Editing a nanobody against a GCN5-like N-acetyltransferase

The target, a GCN5-like N-acetyltransferase from Halobacteriales: MIREAREGESEAVMRVLEGALLESDPDAVRGAIDRGDVLVAREAGHVRGALVLDGNRVAAVAVARRHRAKGLGSALIERAGERGVLIADFRPAVRPFYESLGFEIECEETRSDGTERRYRGRLGGQDS

The starting binder, a 121-residue nanobody: EVQLVESGGGLVQPGGSLRLSCAASGSTISDGIMAWYRQAPGKGRELVAGISEDDKTVYADSVKGRFTISRDNAKNTLYLQMNSLRPEDTAVYYCAFTPETLSPNSDPDYWGQGTLVTVSS

Predicted structure:
């Protein structure tokens, strides 16, 4: 089940993000939940996935059980896309995931400080 | 421990073909994103081709139509078929594995040692 995170779920969201090696500020996560910017994927009473938005940008997404029968990562992205166009700026390693979800690459950038190439992808809002 | 071992590199004439293999152990490669990267002398490492857990593929523009990524989950092995090779394809090719994390900022957790491909006249 995919829905917006509730006030009492900030620690569960933090655990999913930290398990995916994403550093997260607890106050920022609580603020994002209050704004309705966090979606959760729940299975068997547990938060198994989380997606954090910054406006229309995917700021973070983590799924504990990728490619299980539930398809939690794609479900989170699809639900977020019901709000309108999504933007993701992502590193090359996860390009196959984002393209498999329908993101179209708009541009590529190599940062001047020597960091690896990044892609900007757009997922258009769907009419139905 | 996850280990990735590339093979199949070598010297080839322009227009030729090579098939790279990456044998994985210590992990099930269908549980994450597998990819081929390359690094030419004096250049940064770049994505060549990737394959998702759902067998969706991506390719760098410079190799589309010439290279094909595939994997055999029963053999836990990743492949890169390289056709119509050009001198600019000369590089060390690396197999990479990104398990379980799909965050936009994720990098591969595991890398092979690389296999050299030289395309020269």

The site includes a target helix spanning Arg95 to Ser100, strand residues Val58, Val61 and Phe90, and a loop from Arg91 to Val94. The binder's CDR2 loop meets the helix, while CDR3 reaches all three parts. Numbering is sequential along each chain and follows no antibody scheme. Every structure and verdict here comes from computation rather than measurement. Each round edits the best design so far, called the reference.

Problem 1. Binder Leu102 rests against target Phe97, its backbone hydrogen-bonded to Tyr98, and binder Asn105 hydrogen-bonds to target Arg118. Choose one predicted label for Leu102Tyr + Asn105Ser: beneficial, detrimental, or neutral.

Solution. Beneficial, and both edits are kept. Tyr102 preserves leucine's contacts and adds target Val61, Val63, Arg68 and Gly73, while Ser105 gives up the hydrogen bond. The ring probably fills a largely nonpolar space better, though the edits are not tested separately.

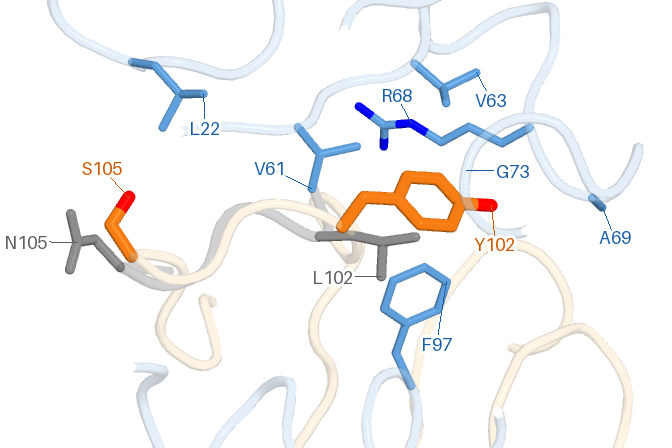
Leu102Tyr + Asn105Ser, with old side chains gray, new ones orange, and target residues including Val61, Val63 and Phe97 blue. Dashes in these pictures mark polar contacts in a single prediction; only those that persist from model to model count as bonds in the text.

Problem 2. Binder Asp54 has no stable partner, and binder Lys56 touches target Ser100. Is Asp54Gln + Lys56Tyr predicted to hold the target more firmly than the reference does?

Solution. Yes, far more firmly in the model, and this becomes the reference. Gln54 also lacks a partner, but Tyr56 lies against target Pro96, Glu99 and Ser100. A broad ring covering more of the helix is the likelier explanation.

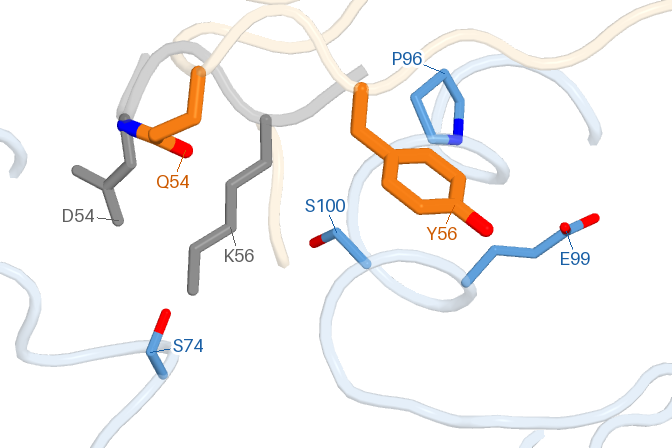
Asp54Gln + Lys56Tyr with target Pro96, Glu99 and Ser100.

Problem 3. Binder Tyr56 covers the target helix, Tyr102 sits among target Val61, Val63 and Phe97, and binder Ser103 grazes target Leu22 and Val61. Does Tyr56Asp + Tyr102Gln + Ser103Leu compromise predicted recognition?

Solution. Yes, severely, so the reference stands. The variant cannot be placed reliably. Exchanging two aromatic rings for smaller polar groups plausibly removes important packing, but no single edit can be blamed.

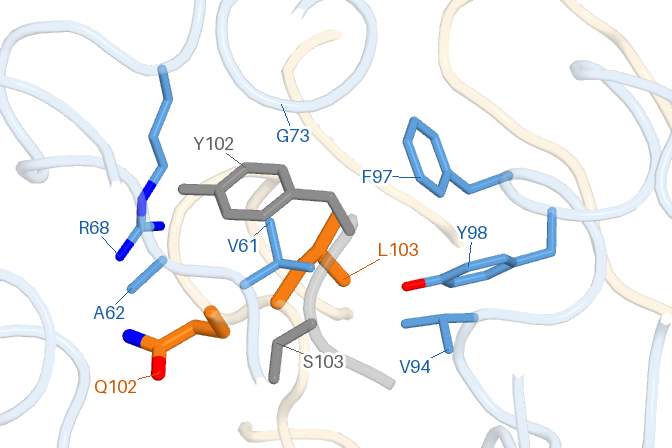
Tyr102Gln + Ser103Leu laid onto the reference pose, near target Val61, Phe97 and Tyr98.

Problem 4. Binder Tyr56 contacts the helix. Binder Pro104 nestles against target Val58, Phe90 and Tyr98 and shares a backbone hydrogen bond with Arg91. Is Tyr56Lys + Pro104Ser predicted to be beneficial, detrimental, or neutral?

Solution. Strongly detrimental, and neither edit is kept. No dependable pose emerges. Restoring lysine probably undoes the gain of round 2, so serine's own cost is uncertain.

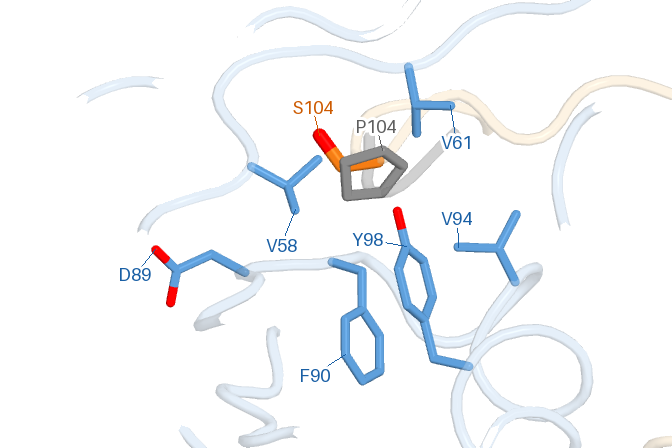
Pro104Ser with target Val58, Phe90 and Tyr98.

Problem 5. Binder Glu53 makes no lasting contact. Binder Thr101 brushes target Val94 and Phe97, and binder Ser106 brushes the Arg91 loop. Would you expect Glu53Asp + Thr101Phe + Ser106Lys to leave the target bound more firmly?

Solution. Yes, firmer binding is predicted, and all three edits carry forward. Phe101 lies against target Phe97, while Asp53 and Lys106 add no contacts. Binder Ser103 settles against target Leu22, although binder Thr98 and Tyr102 lose target Ala93 and Arg68, respectively. Pairing the aromatic rings may help, but that edit is not isolated.

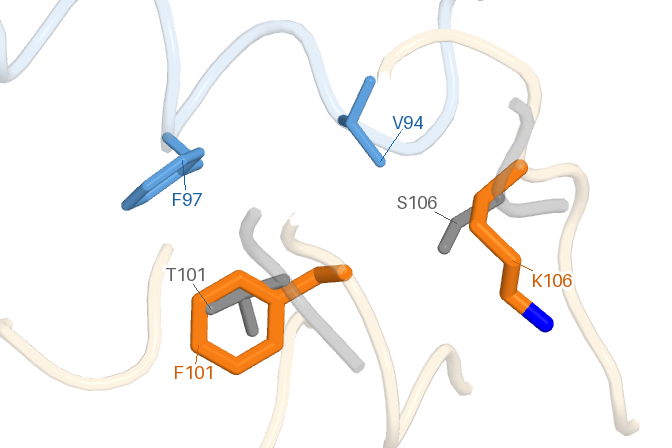
Thr101Phe + Ser106Lys with target Val94 and Phe97.

Problem 6. Binder Tyr56 meets target Pro96, Glu99 and Ser100, and binder Pro104 occupies the pocket formed by target Val58, Phe90 and Tyr98. Does Tyr56Phe + Pro104Glu compromise modelled recognition?

Solution. Yes, greatly, and the edits are dropped. Phe56 keeps the helix contacts, but Glu104 trades the pocket and the Arg91 backbone bond for a salt bridge to target Arg57. Binder Ser103 also loses target Leu22 and its backbone bond to Val61. Despite contacts gained elsewhere, a charge at this nonpolar pocket seems to unseat CDR3.

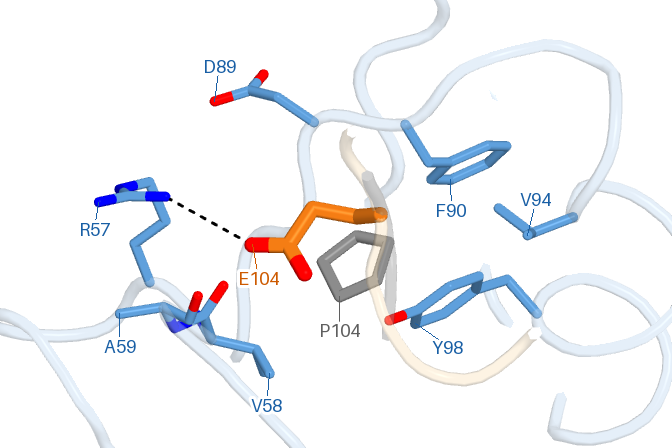
Pro104Glu with target Arg57, Val58, Phe90 and Tyr98.

Problem 7. Binder Ser105 skims target Leu22 and Arg91, and binder Pro108 rests on target Ala93. Choose a predicted label for Ser105Arg + Pro108Tyr: beneficial, detrimental, or neutral.

Solution. Detrimental by a wide margin, leaving the reference unchanged. Arg105 hardly engages target Arg91. Tyr108 keeps the Ala93 contact and hydrogen-bonds to its backbone, and binder Tyr102 regains target Arg68. However, binder Ile33 and Leu47 lose target Pro96 and Pro92, respectively. Added bulk may shift the binder, and the neighbouring arginines may repel.

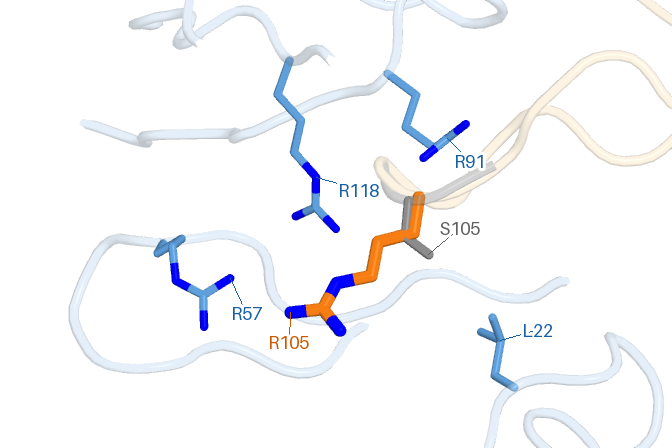
Ser105Arg with target Leu22, Arg57, Arg91 and Arg118.

Problem 8. Binder Phe101 leans on target Phe97, and binder Pro104 sits in its nonpolar pocket. Does Phe101Tyr + Pro104Leu give a firmer predicted hold than the reference?

Solution. No, a far weaker one is predicted, and both edits are discarded. Without a trustworthy pose, contacts cannot explain why. Leucine is nonpolar but lacks proline's compact, backbone-restraining ring, which may matter more than the hydroxyl added at 101.

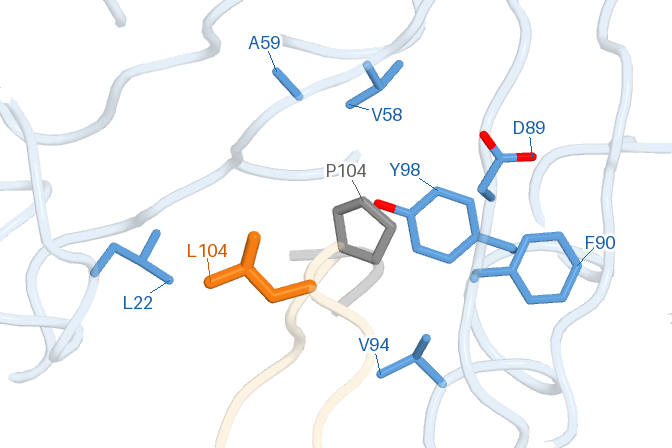
Pro104Leu laid onto the reference pose, beside target Val58, Phe90 and Tyr98.

Problem 9. Binder Asp31, in CDR1, has no regular partner, while binder Tyr102 fits among target Val61, Val63, Gly73 and Phe97. Does Asp31Arg + Tyr102Trp compromise recognition in the model?

Solution. Yes, badly, and the reference stays. The model finds no convincing placement. Tryptophan may be too large for the space tyrosine fills, though the charge reversal at 31 could contribute.

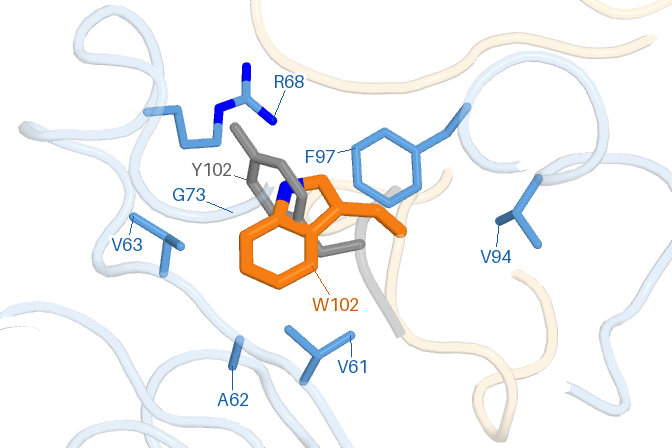
Tyr102Trp with target Val61, Val63, Gly73 and Phe97.

Problem 10. Binder Val58 touches target Arg95, Pro96 and Glu99, binder Glu100 grazes target Ala20 and Arg65, and binder Pro104 fills its pocket. Which prediction fits Val58Leu + Glu100Trp + Pro104Met: beneficial, detrimental, or neutral?

Solution. Heavily detrimental, so nothing carries forward. The pose is too uncertain to interpret. Losing proline is again a suspect, but all three side chains grow, and any could crowd the interface.

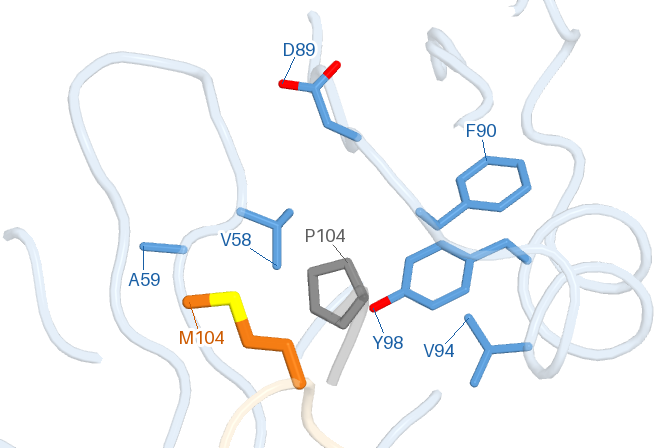
Pro104Met laid onto the reference pose, with target Val58, Phe90 and Tyr98.

Problem 11. Binder Val58 sits on the target helix. Binder Ser103 touches target Leu22 and Val61, bonding backbone to backbone with the latter. Is the target expected to be bound more firmly after Val58Trp + Ser103Tyr?

Solution. No, much less firmly by this prediction, and the reference remains. Trp58 keeps target Arg95 and Pro96 but loses Glu99. Tyr103 meets target Leu22 and Ala60 but loses Val61 and its bond. Both positions may have too little room for large rings.

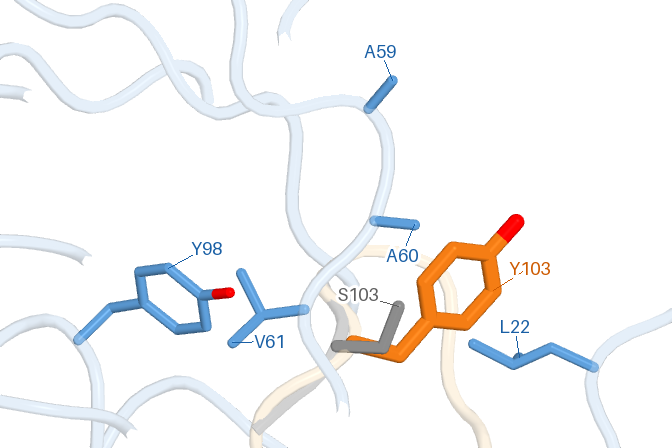
Ser103Tyr with target Leu22, Ala60 and Val61.

Problem 12. Binder Phe101 contacts target Phe97, and binder Ser103 bonds to target Val61. Does Phe101Asn + Ser103Lys compromise computed recognition?

Solution. Yes, it is compromised, and the edits are set aside. Asn101 still reaches Phe97, but Lys103 loses serine's contacts and only brushes target Val94 and Tyr98. Binder Pro104 also loses target Val58, suggesting that a long side chain at 103 disturbs its neighbour.

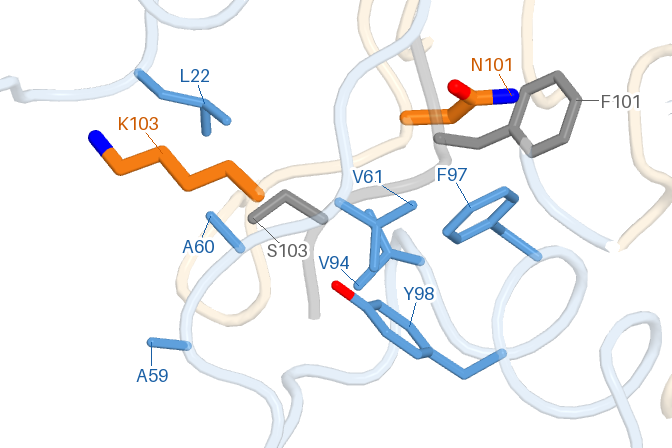
Phe101Asn + Ser103Lys with target Leu22, Val61, Phe97 and Tyr98.

Problem 13. Binder Ser103 lies against target Leu22 and Val61, while binder Lys106 skims the Arg91 loop. Label the predicted effect of Ser103Leu + Lys106Ser: beneficial, detrimental, or neutral.

Solution. Detrimental, so the reference holds. Ser106 makes the same faint contacts as lysine. Leu103 touches target Ala20, Leu22 and Ala62, but the Val61 backbone bond disappears and binder Pro104 again loses target Val58. New nonpolar contacts apparently cannot replace a closely seated backbone.

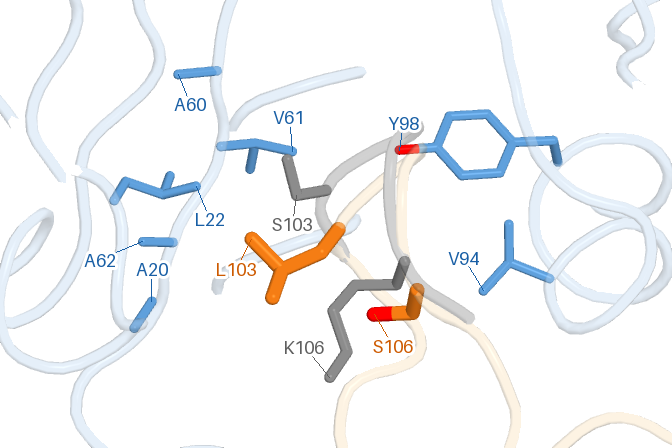
Ser103Leu + Lys106Ser with target Ala20, Leu22, Val61 and Ala62.

Problem 14. Binder Ile51 and Tyr59 only just reach target Pro96 and Arg95, respectively. Does Ile51Val + Tyr59Gln leave the target bound more firmly in the model?

Solution. No, predicted binding is about as firm, and the reference is retained. Both new residues make the same glancing contacts, so these positions probably contribute little.

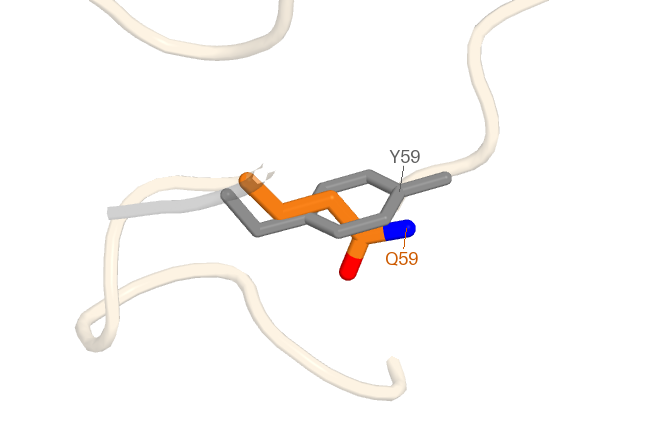
Tyr59Gln, with no target residue close enough to draw.

Problem 15. Binder Tyr102 contacts target Val61, Val63, Gly73 and Phe97, and binder Lys106 lightly meets the Arg91 loop. Does Tyr102Leu + Lys106Ser compromise predicted recognition?

Solution. Yes, sharply, and neither edit is adopted. Leu102 retains only target Phe97 and the backbone bond to Tyr98, while contacts at 106 are unchanged. Binder Asp107 also comes near the like-charged target Glu116. Lost ring packing is the likeliest cause, echoing round 1.

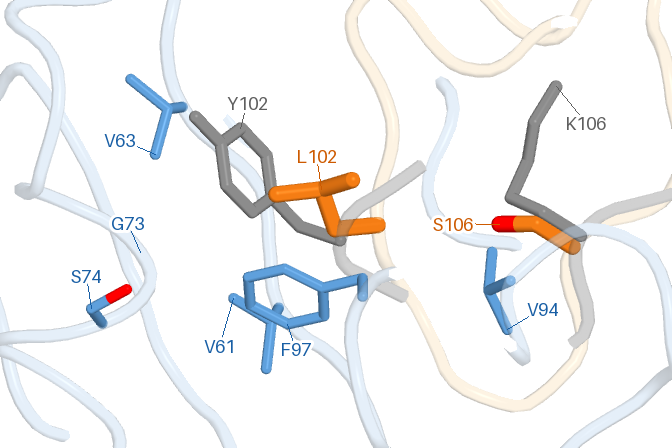
Tyr102Leu + Lys106Ser with target Val61, Val63, Gly73 and Phe97.

The best design comes from round 5 and carries Glu53Asp + Asp54Gln + Lys56Tyr + Thr101Phe + Leu102Tyr + Asn105Ser + Ser106Lys. It is predicted to be far better than the start, with moderate confidence in its interface.

Its sequence: EVQLVESGGGLVQPGGSLRLSCAASGSTISDGIMAWYRQAPGKGRELVAGISDQDYTVYADSVKGRFTISRDNAKNTLYLQMNSLRPEDTAVYYCAFTPEFYSPSKDPDYWGQGTLVTVSS

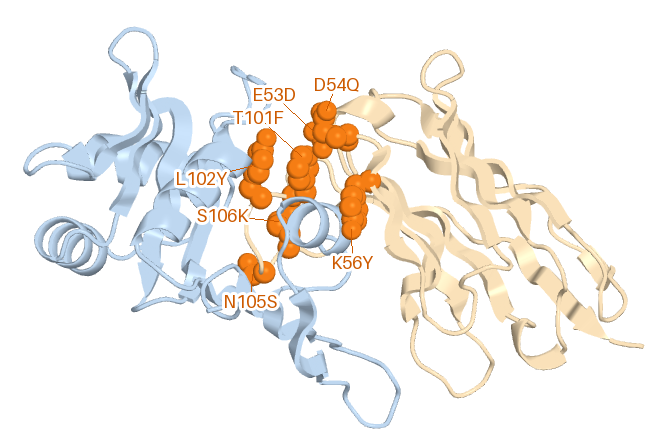
The whole final complex, with the target pale blue, the binder pale orange, and side chains that differ from the start as orange spheres.

The predictions favor a closely fitted CDR3: tyrosine at 102 between target Val61, Val63 and Phe97, a small serine at 103 that permits backbone bonding to target Val61, and proline at 104 against target Val58, Phe90 and Tyr98. Phenylalanine at 101 may help. On the target helix, they favor an aromatic ring at binder position 56 and a compact valine at 58. Binder Ile33, Leu47 and Pro108 add packing, and binder Asp107 forms a salt bridge with target Arg91.

Because edits come in groups, these preferences are inferences. The predictions argue against replacing binder Pro104, enlarging 58 or 103, exchanging Tyr102 for something smaller or bulkier, putting a charge at 56, or adding bulk at 105 and 108 together.